The starting design is a nanobody that sits across both helices and strands of its target, a plasmid stabilization system protein of the RelE/ParE family. All structures and binding effects described here are predictions, not measurements.

Target: MISYEIIITPRAAADFTELHDYIAGVLCSPETAFAYINALQTELNTLSQMPERIRPIESEPWHSKSIRRILIKNFYAYYLISKDDCCVYVVSIIYSKRDQLKQLETIKSTLPK

Starting nanobody: EVQLVESGGGLVQPGGSLRLSCAASGFIFIIFAMYWVRQAPGKGLEWVATINYDGSEKYYVDSVKGRFTISRDNAKKSLYLQMNSLRAEDTAVYYCARGTTINPKGSYRRLRFDYRGQGTLVTVSS

Modelled complex:
């Protein structure tokens, strides 16, 4: 059984920071932000097994880049699979109620060609 | 700005103990696995220990198993290395490093980190 390492890209790390700061600031509860981030990471770790179970996003340019997404709590986690490395690269984490296409355009230049 | 600041190094006799600390700032500590790595005089970096994001999995190089314990306190954004039964060959500059893997399986084979601190010197000598 193949197990994938889950790599947090610099953009995804920044997305986690924004999420943490939003929860901590709005709810005034660092403990709640801490618990929520840990829960997201636990769910992200499930991508270590069968990350191909989710098909790539159908729209271009994302489809030809094999970008996939999974809904975790209220966020879409966008990821790439590198079979040669046995790695899953988490490229962004976007709140599900945001305009996904608008948000994805901000990371387009950081994706593999 | 990501910062990692190690402390707690010093001169100690063989068989002694030291506890290293690493204070993290400028990033959300709880999303990263963390490492201790070391560099003996005139040598390359050697992986020492790995701890995953929640502290539930810990891995060590064989030469330190049973003597060193890695730990983290996510609320204090701190990483620790308890070193017992120190030997002369443990003499090195010790660095804490931020891993880019959520839940690494350990091992020097895939040591993936993007930042490390300035290091703290541990000298084990009579």
């Amino acid at each position: 059984m193949i197990s994938y390492e889950i790599i947090i890209t610099p953009r995804a790390a920044a997305d986690f920071t924004e999420l943490h700061d939003y929860i901590a600031g709005v709810l005034c509860s660092p403990e709640t932000a801490f618990a929520y981030i840990n829960a997201l990471q636990t769910e992200l770790n499930t991508l270590s097994q069968m990350p191909e179970r989710i098909r790539p996003i159908e729209s271009e340019p994302w489809h030809s880049k094999s970008i996939r997404r999974i809904l975790i709590k209220n966020f879409y986690a966008y990821y790439l699979i590198s079979k040669d490395d046995c790695c899953v690269y988490v490229v962004s984490i976007i709140y599900s109620k945001r305009d996904q296409l608008k948000q994805l355009e901000t990371i387009k230049s950081t994706l593999p060609k | 700005e990501v910062q990692l600041v190690e402390s707690g190094g010093g001169l100690v006799q063989p068989g002694g103990s030291l506890r290293l600390s690493c204070a993290a700032s400028g990033f959300i500590f709880i999303i990263f696995a963390m490492y201790w790595v070391r560099q003996a005089p005139g040598k390359g970096l050697e992986w020492v220990a790995t701890i995953n994001y929640d502290g539930s999995e810990k891995y060590y190089v064989d030469s330190v198993k049973g003597r060193f314990t890695i730990s983290r306190d996510n609320a204090k954004k701190s990483l620790y290395l308890q070193m017992n039964s120190l030997r002369a060959e443990d003499t090195a500059v010790y660095y804490c490093a931020r891993g880019t893997t959520i839940n690494p399986k350990g091992s020097y084979r895939r040591l993936r980190f993007d930042y490390r601190g300035q290091g703290t010197l541990v000298t084990v000598s009579s």

Numbering runs sequentially along each chain, without an antibody scheme. CDR1 lays isoleucines against the helices: I28 on target T17 and H20, I30 on target F34 and I37, and I31 on target A13, F16 and Q41. Y53 in CDR2 rests on target Q41 and hydrogen-bonds to target T42, while framework N74 touches target F34.

CDR3 follows a strand, with T100 and I102 making backbone hydrogen bonds to target I8 and I6, respectively. The binder's I102 side chain nestles among target I6, I8 and L44, and its R110 forms a salt bridge with target E5. Replacements always refer to the binder.

In silico, the first mutant, I28T/I30S/I31F/T100L, should lower affinity for the target. No reliable pose emerges, so its contacts are unknown. It changes all the CDR1 isoleucines that lean on the helices, making two small and polar, but no single replacement can be blamed.

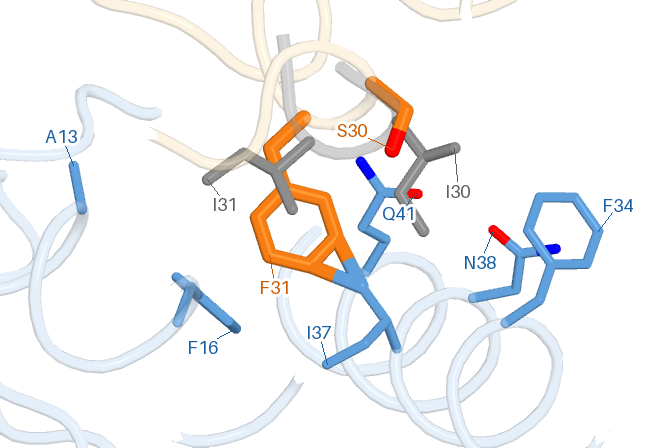
I31F and I30S near target F16, F34 and Q41, with old side chains gray, new ones orange and target residues blue. Here and below, any dashes link polar atoms that lie close in one sampled model; the text follows the consensus of the predictions, so the two can differ.

Between the incumbent, still the starting design, and I31F/R112N, the better predicted binder is the incumbent. Binder R112 only grazes the target's strands, whereas I31 fits against its helices. A rigid ring may suit that spot poorly, though the mutant cannot be placed well enough to tell.

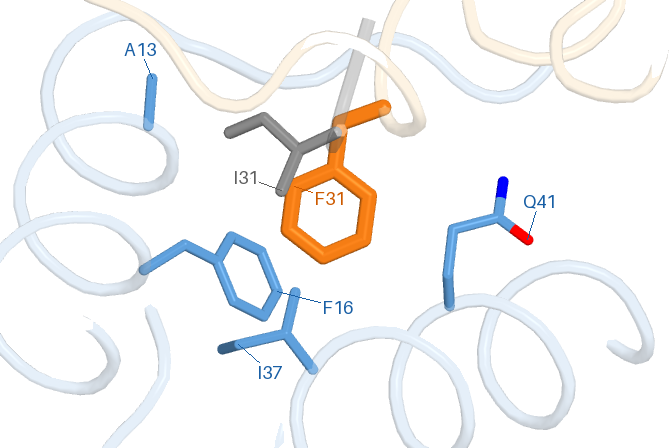
I31F beside target A13, F16, I37 and Q41.

Modeling suggests that with I30L/I31T/T100Y/R110Y the binder loses much of its affinity. Tyrosine cannot reproduce the salt bridge from R110 to target E5, and threonine offers target F16 less hydrocarbon. Both are inferences from chemistry, since the pose is uncertain.

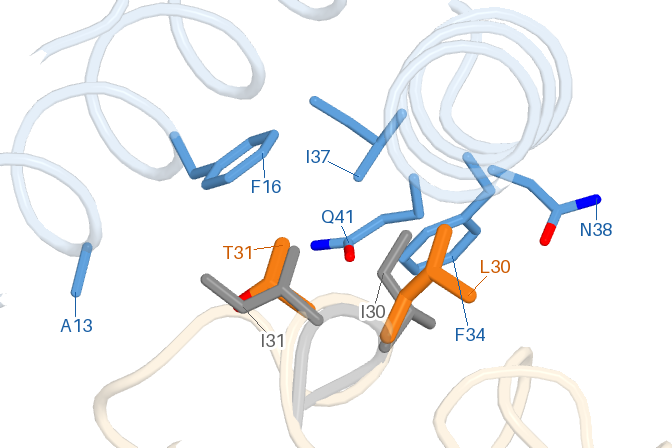
I31T and I30L near target F16, F34 and I37.

Introducing T100A/N103F is predicted to lower affinity. Alanine could in principle keep the backbone bond to target I8, while phenylalanine puts a large nonpolar ring where an amide meets target N45. Without a dependable pose, the cause stays open.

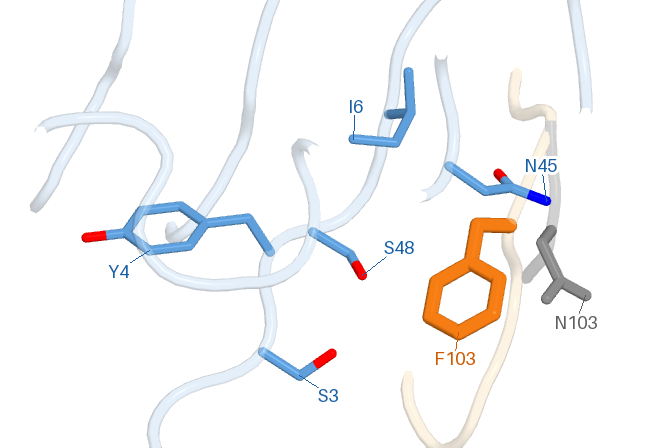
N103F among target Y4, I6, N45 and S48.

By computation, I28W/I30L/T100I/R112Q should weaken binding. Tryptophan is much bulkier than the isoleucine lying on target T17 and H20, and glutamine removes a charge near target E5. The model settles on no clear arrangement that would show whether either matters.

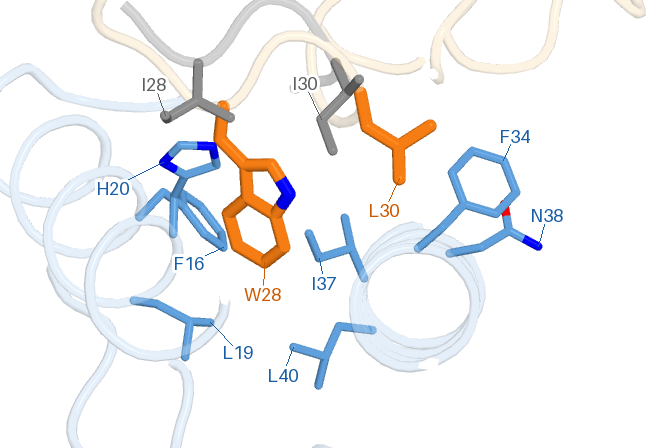
I28W and I30L near target F16, H20 and F34.

Of the incumbent and N103T/R112I, the incumbent is the better predicted binder by far. The original residues touch target N45 and skim the strands, and the mutant has no trustworthy pose. Such modest contacts do not explain so large a loss.

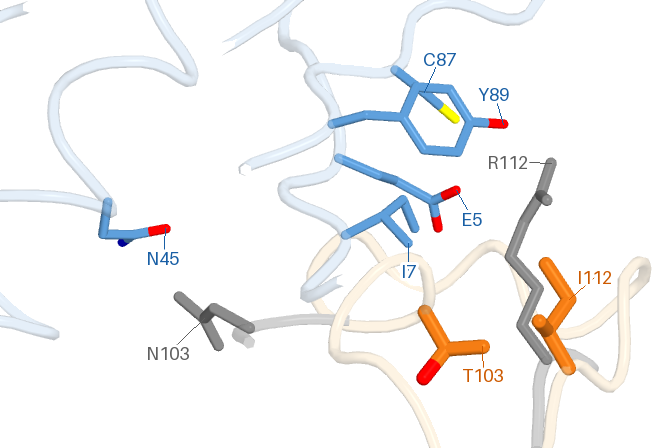
R112I and N103T, overlaid on the earlier design's pose, with target E5, I7, N45 and Y89.

Modeling points to a large loss of affinity with I28T/I30S/T100E/G106Y. Binder G106 has no stable contact to lose, but CDR1 gives up hydrophobic surface facing the helices, and an acid arrives beside the strand. With the mutant's placement unresolved, these effects cannot be separated.

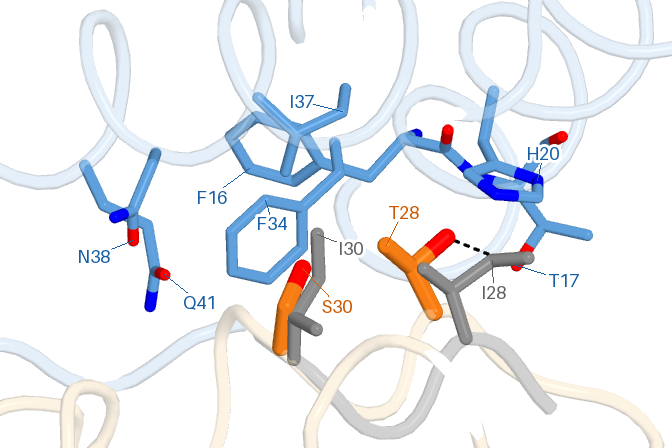
I28T and I30S near target T17, H20, F34 and I37.

Putting I28H/I102R into the binder is expected to cut affinity sharply. There is no firm pose, but arginine would bring a charge among target I6, I8 and L44, where it would probably shed water without finding a partner. The histidine may contribute too.

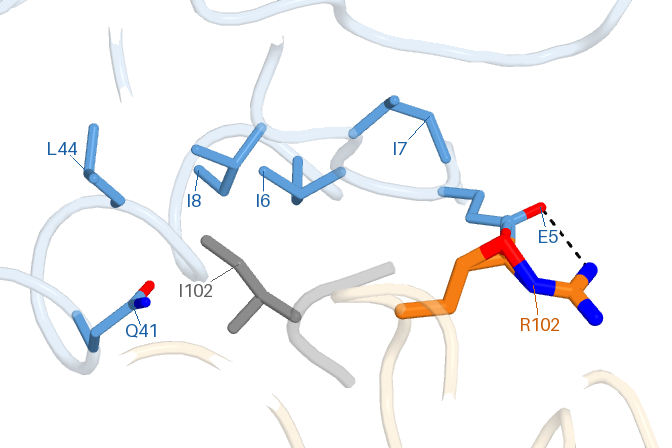
I102R among target I6, I8, Q41 and L44.

In silico, I102L/R112V should lower affinity greatly. Leucine keeps the hydrophobicity of I102 but branches differently, and valine removes the charge near target E5. Either shape or charge could matter, and no convincing pose distinguishes them.

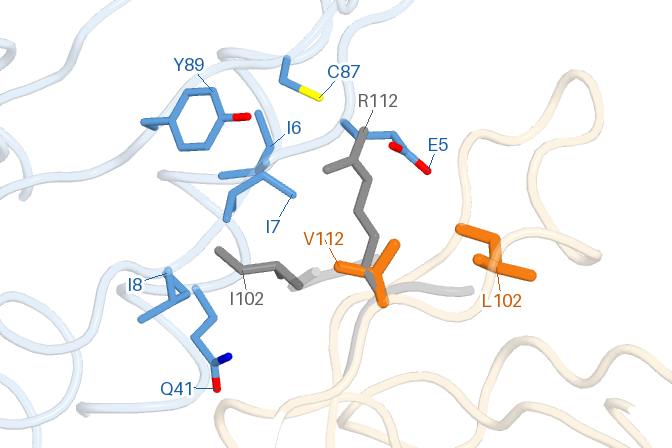
I102L and R112V, superposed on the earlier design's pose, with target E5, I6, I8 and Y89.

Of the incumbent and I28V/F32H, the better predicted binder is the mutant, which becomes the new incumbent. Valine still rests on target T17 and H20, while histidine gives up the faint contact of F32 with target A13 and Q41. Elsewhere, binder I30 reaches target N38 and binder I102 reaches target N45, so the smaller side chains may let the loops settle differently.

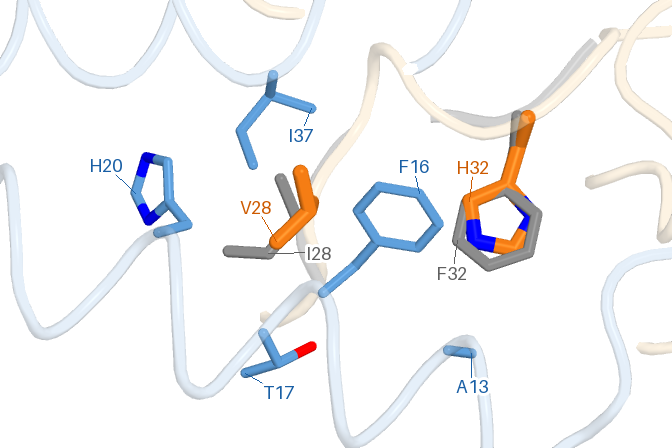
I28V and F32H near target A13, T17 and H20.

Modeling suggests that I30S/H32L costs this incumbent a great deal of affinity. Where I30 packs against target F34, I37 and N38, serine only brushes the helix. Leucine finds target I8, but binder I102 trades target L44 for Q41, and binder N103 loses a hydrogen bond to target N45. The damage may therefore extend into CDR3.

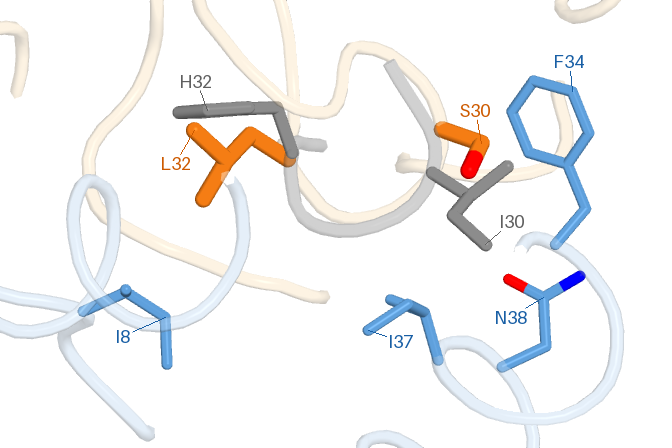
I30S and H32L with target I8, F34, I37 and N38.

Introducing Y53L/T101S raises predicted affinity, and both replacements are carried forward. Leucine keeps contact with target Q41 but leaves T42 and N45. Serine gives up target I7 and gains a hydrogen bond to target E5, whose carboxylate suits a hydroxyl donor. That bond may help offset the losses, which include binder I31's hold on target A13 and Q41, but neither replacement is tested alone.

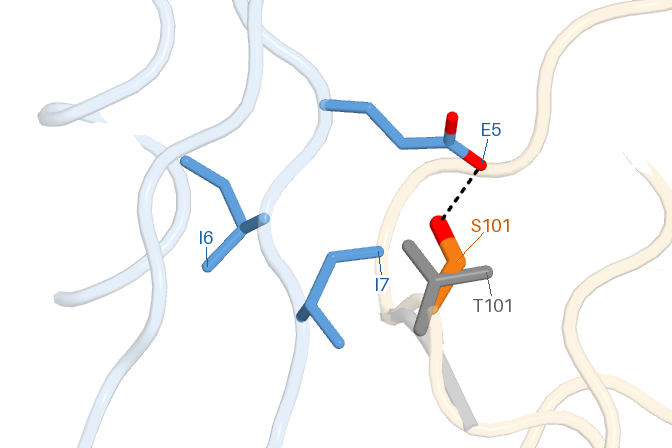
T101S beside target E5, I6 and I7.

By computation, V28I/I30S/L53Y/T100E should reduce affinity severely. Positions 28 and 53 keep their partners, and glutamate retains the backbone bond to target I8. Serine, however, leaves target F34 and I37, and binder R112 comes off target I7. Binder I31 regains target Q41, apparently without compensating.

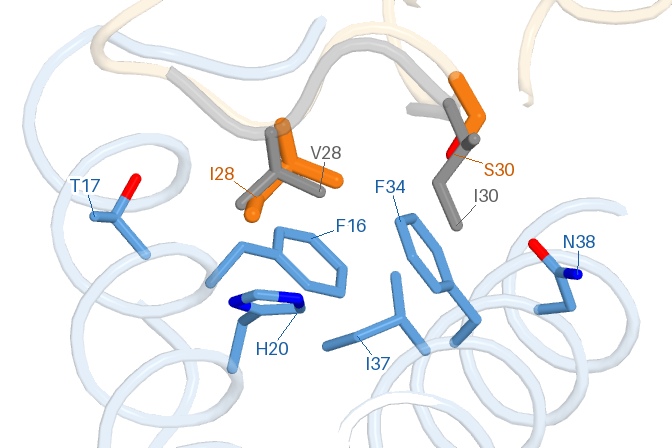
V28I and I30S near target T17, H20, F34 and N38.

Between the incumbent and V28I/I30S/L53Y/T100D, the prediction strongly favors the incumbent. Here serine retains target F34 but not I37, tyrosine hydrogen-bonds to target T42, and aspartate touches target I7. Binder R112 loses a salt bridge to target E5, perhaps because the new acid disturbs the local charge balance. Added contacts need not mean a better design.

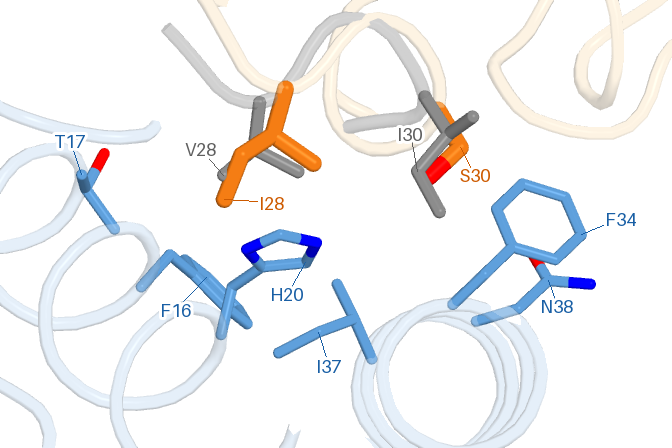
V28I and I30S with target F16, H20, F34 and I37.

Modeling indicates that the binder loses affinity with L53Y/T100K. Tyrosine adds a hydrogen bond to target T42 and lysine preserves the backbone pairing, but binder R112 again leaves target I7. Most contact changes are gains, so they explain this result poorly.

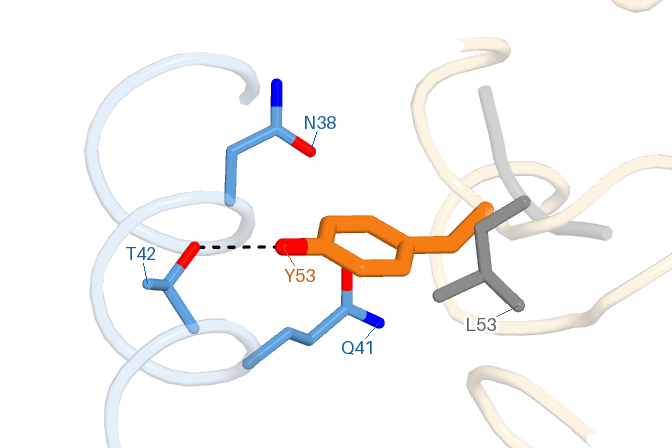
L53Y beside target N38, Q41 and T42.

Making the replacements V28I/I30S/L53Y/K105T is predicted to lower affinity steeply. Serine exchanges packing on target F34 and I37 for a backbone hydrogen bond with target Q41, and threonine loses lysine's contact with target E5. Since T100 is untouched, this group of mutants can fare badly without an acid there.

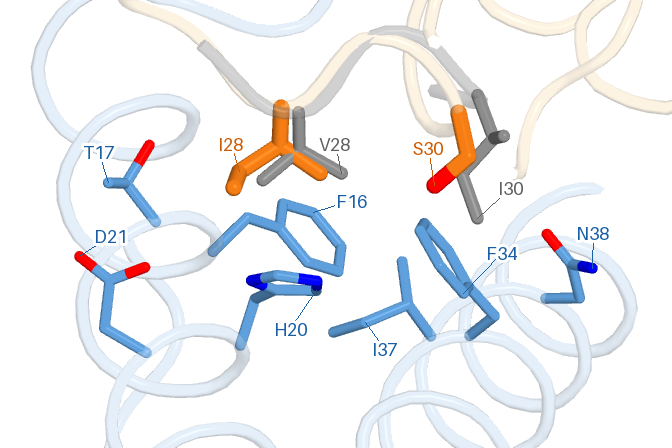
V28I and I30S near target T17, H20, D21 and F34.

In silico, H32F/K105R should weaken binding. Phenylalanine packs against target I8 and A13, while arginine turns from target E5 to hydrogen-bond with target S3 and Y4. Binder I102 also loses target N45. Both replacements tried at 105 abandon target E5, hinting that lysine's contact is useful, though neither is isolated.

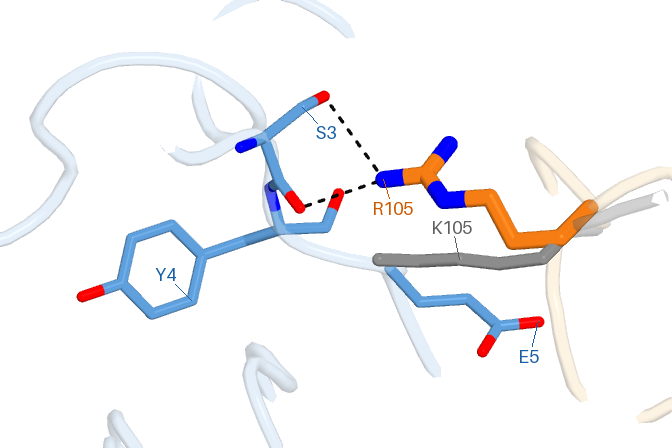
K105R beside target S3, Y4 and E5.

Of the incumbent and I30N/I31Y/I102A/R110N, the incumbent is expected to bind far better. Tyrosine spreads across the helices and hydrogen-bonds to target H20, but alanine falls short of target L44 and N45. The asparagines surrender target I37 and D85, and binder L53 loses target Q41. An underfilled hydrophobic site around binder position 102 is one plausible cost.

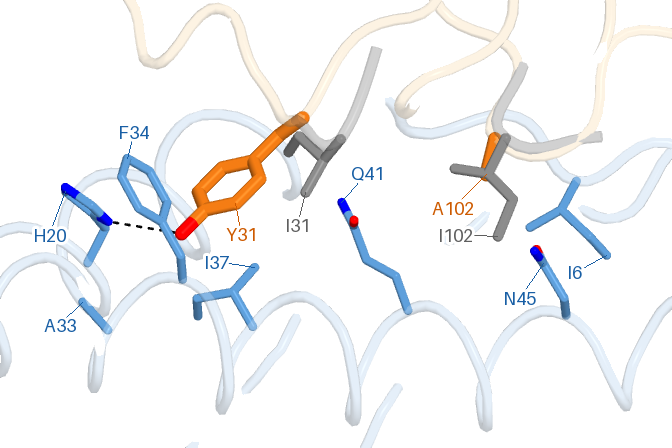
I102A and I31Y with target I6, H20, F34 and Q41.

Modeling suggests that with I30S/L53Y/I102M/G106P the binder gains affinity, making this mutant the incumbent. Flexible methionine keeps the backbone bond to target I6 and the packing on target I6, I8 and L44, exchanging N45 for Q41. Tyrosine now hydrogen-bonds to target N45, and serine to target Q41. Proline makes no lasting contact but may stiffen CDR3. The gain comes although binder V28 leaves target T17 and H20, and binder S101 switches its hydrogen bond from target E5 to the I6 backbone. I30S and L53Y previously appear only in losing mutants, so their effects may depend on their company.

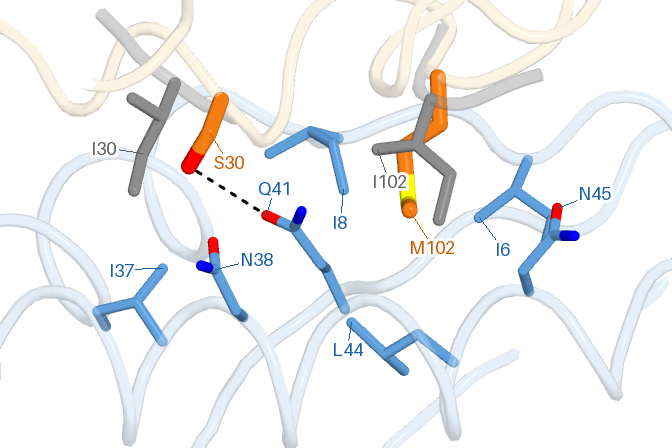
I102M and I30S among target I6, I8, Q41 and L44.

This last mutant is the best design overall, with a confidently modeled interface and far better predicted binding than the start. Its net replacements are I28V/I30S/F32H/T101S/I102M/G106P, position 53 having returned to tyrosine.

Final nanobody: EVQLVESGGGLVQPGGSLRLSCAASGFVFSIHAMYWVRQAPGKGLEWVATINYDGSEKYYVDSVKGRFTISRDNAKKSLYLQMNSLRAEDTAVYYCARGTSMNPKPSYRRLRFDYRGQGTLVTVSS

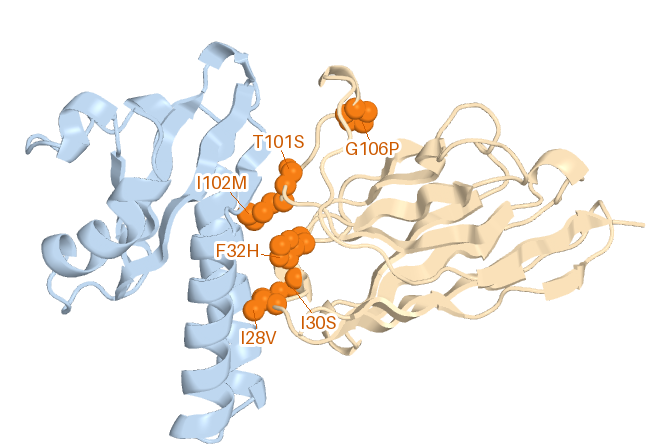
The final complex, with the target pale blue, the binder pale orange and side chains that differ from the start as orange spheres.

The predictions favor a binder whose CDR3 pairs with the target strand at I6 and I8 through binder positions 100 to 103. The best design uses small polar residues, T100, S101 and N103, around a hydrophobic side chain at 102 that reaches target L44. Isoleucine and methionine both serve there, whereas mutants carrying alanine, arginine or even leucine fare much worse. Binder K105, Y108 and R110 gather around target E5, and every mutant that removes a positive charge at 105, 110 or 112 loses predicted affinity.

Against the helices, the predictions favor compact aliphatic residues at binder positions 28 and 31, next to target F16, with histidine at 32. Position 30 can be an isoleucine on target F34 and I37 or, in the final setting, a serine bonded to target Q41. Position 53 covers that same glutamine with leucine or tyrosine. The changes to avoid are aromatics at 28 or 31, charges at 100 or 102, and loss of the basic residues near target E5. Because every mutant combines replacements, these preferences are better supported as combinations than as rules for single residues.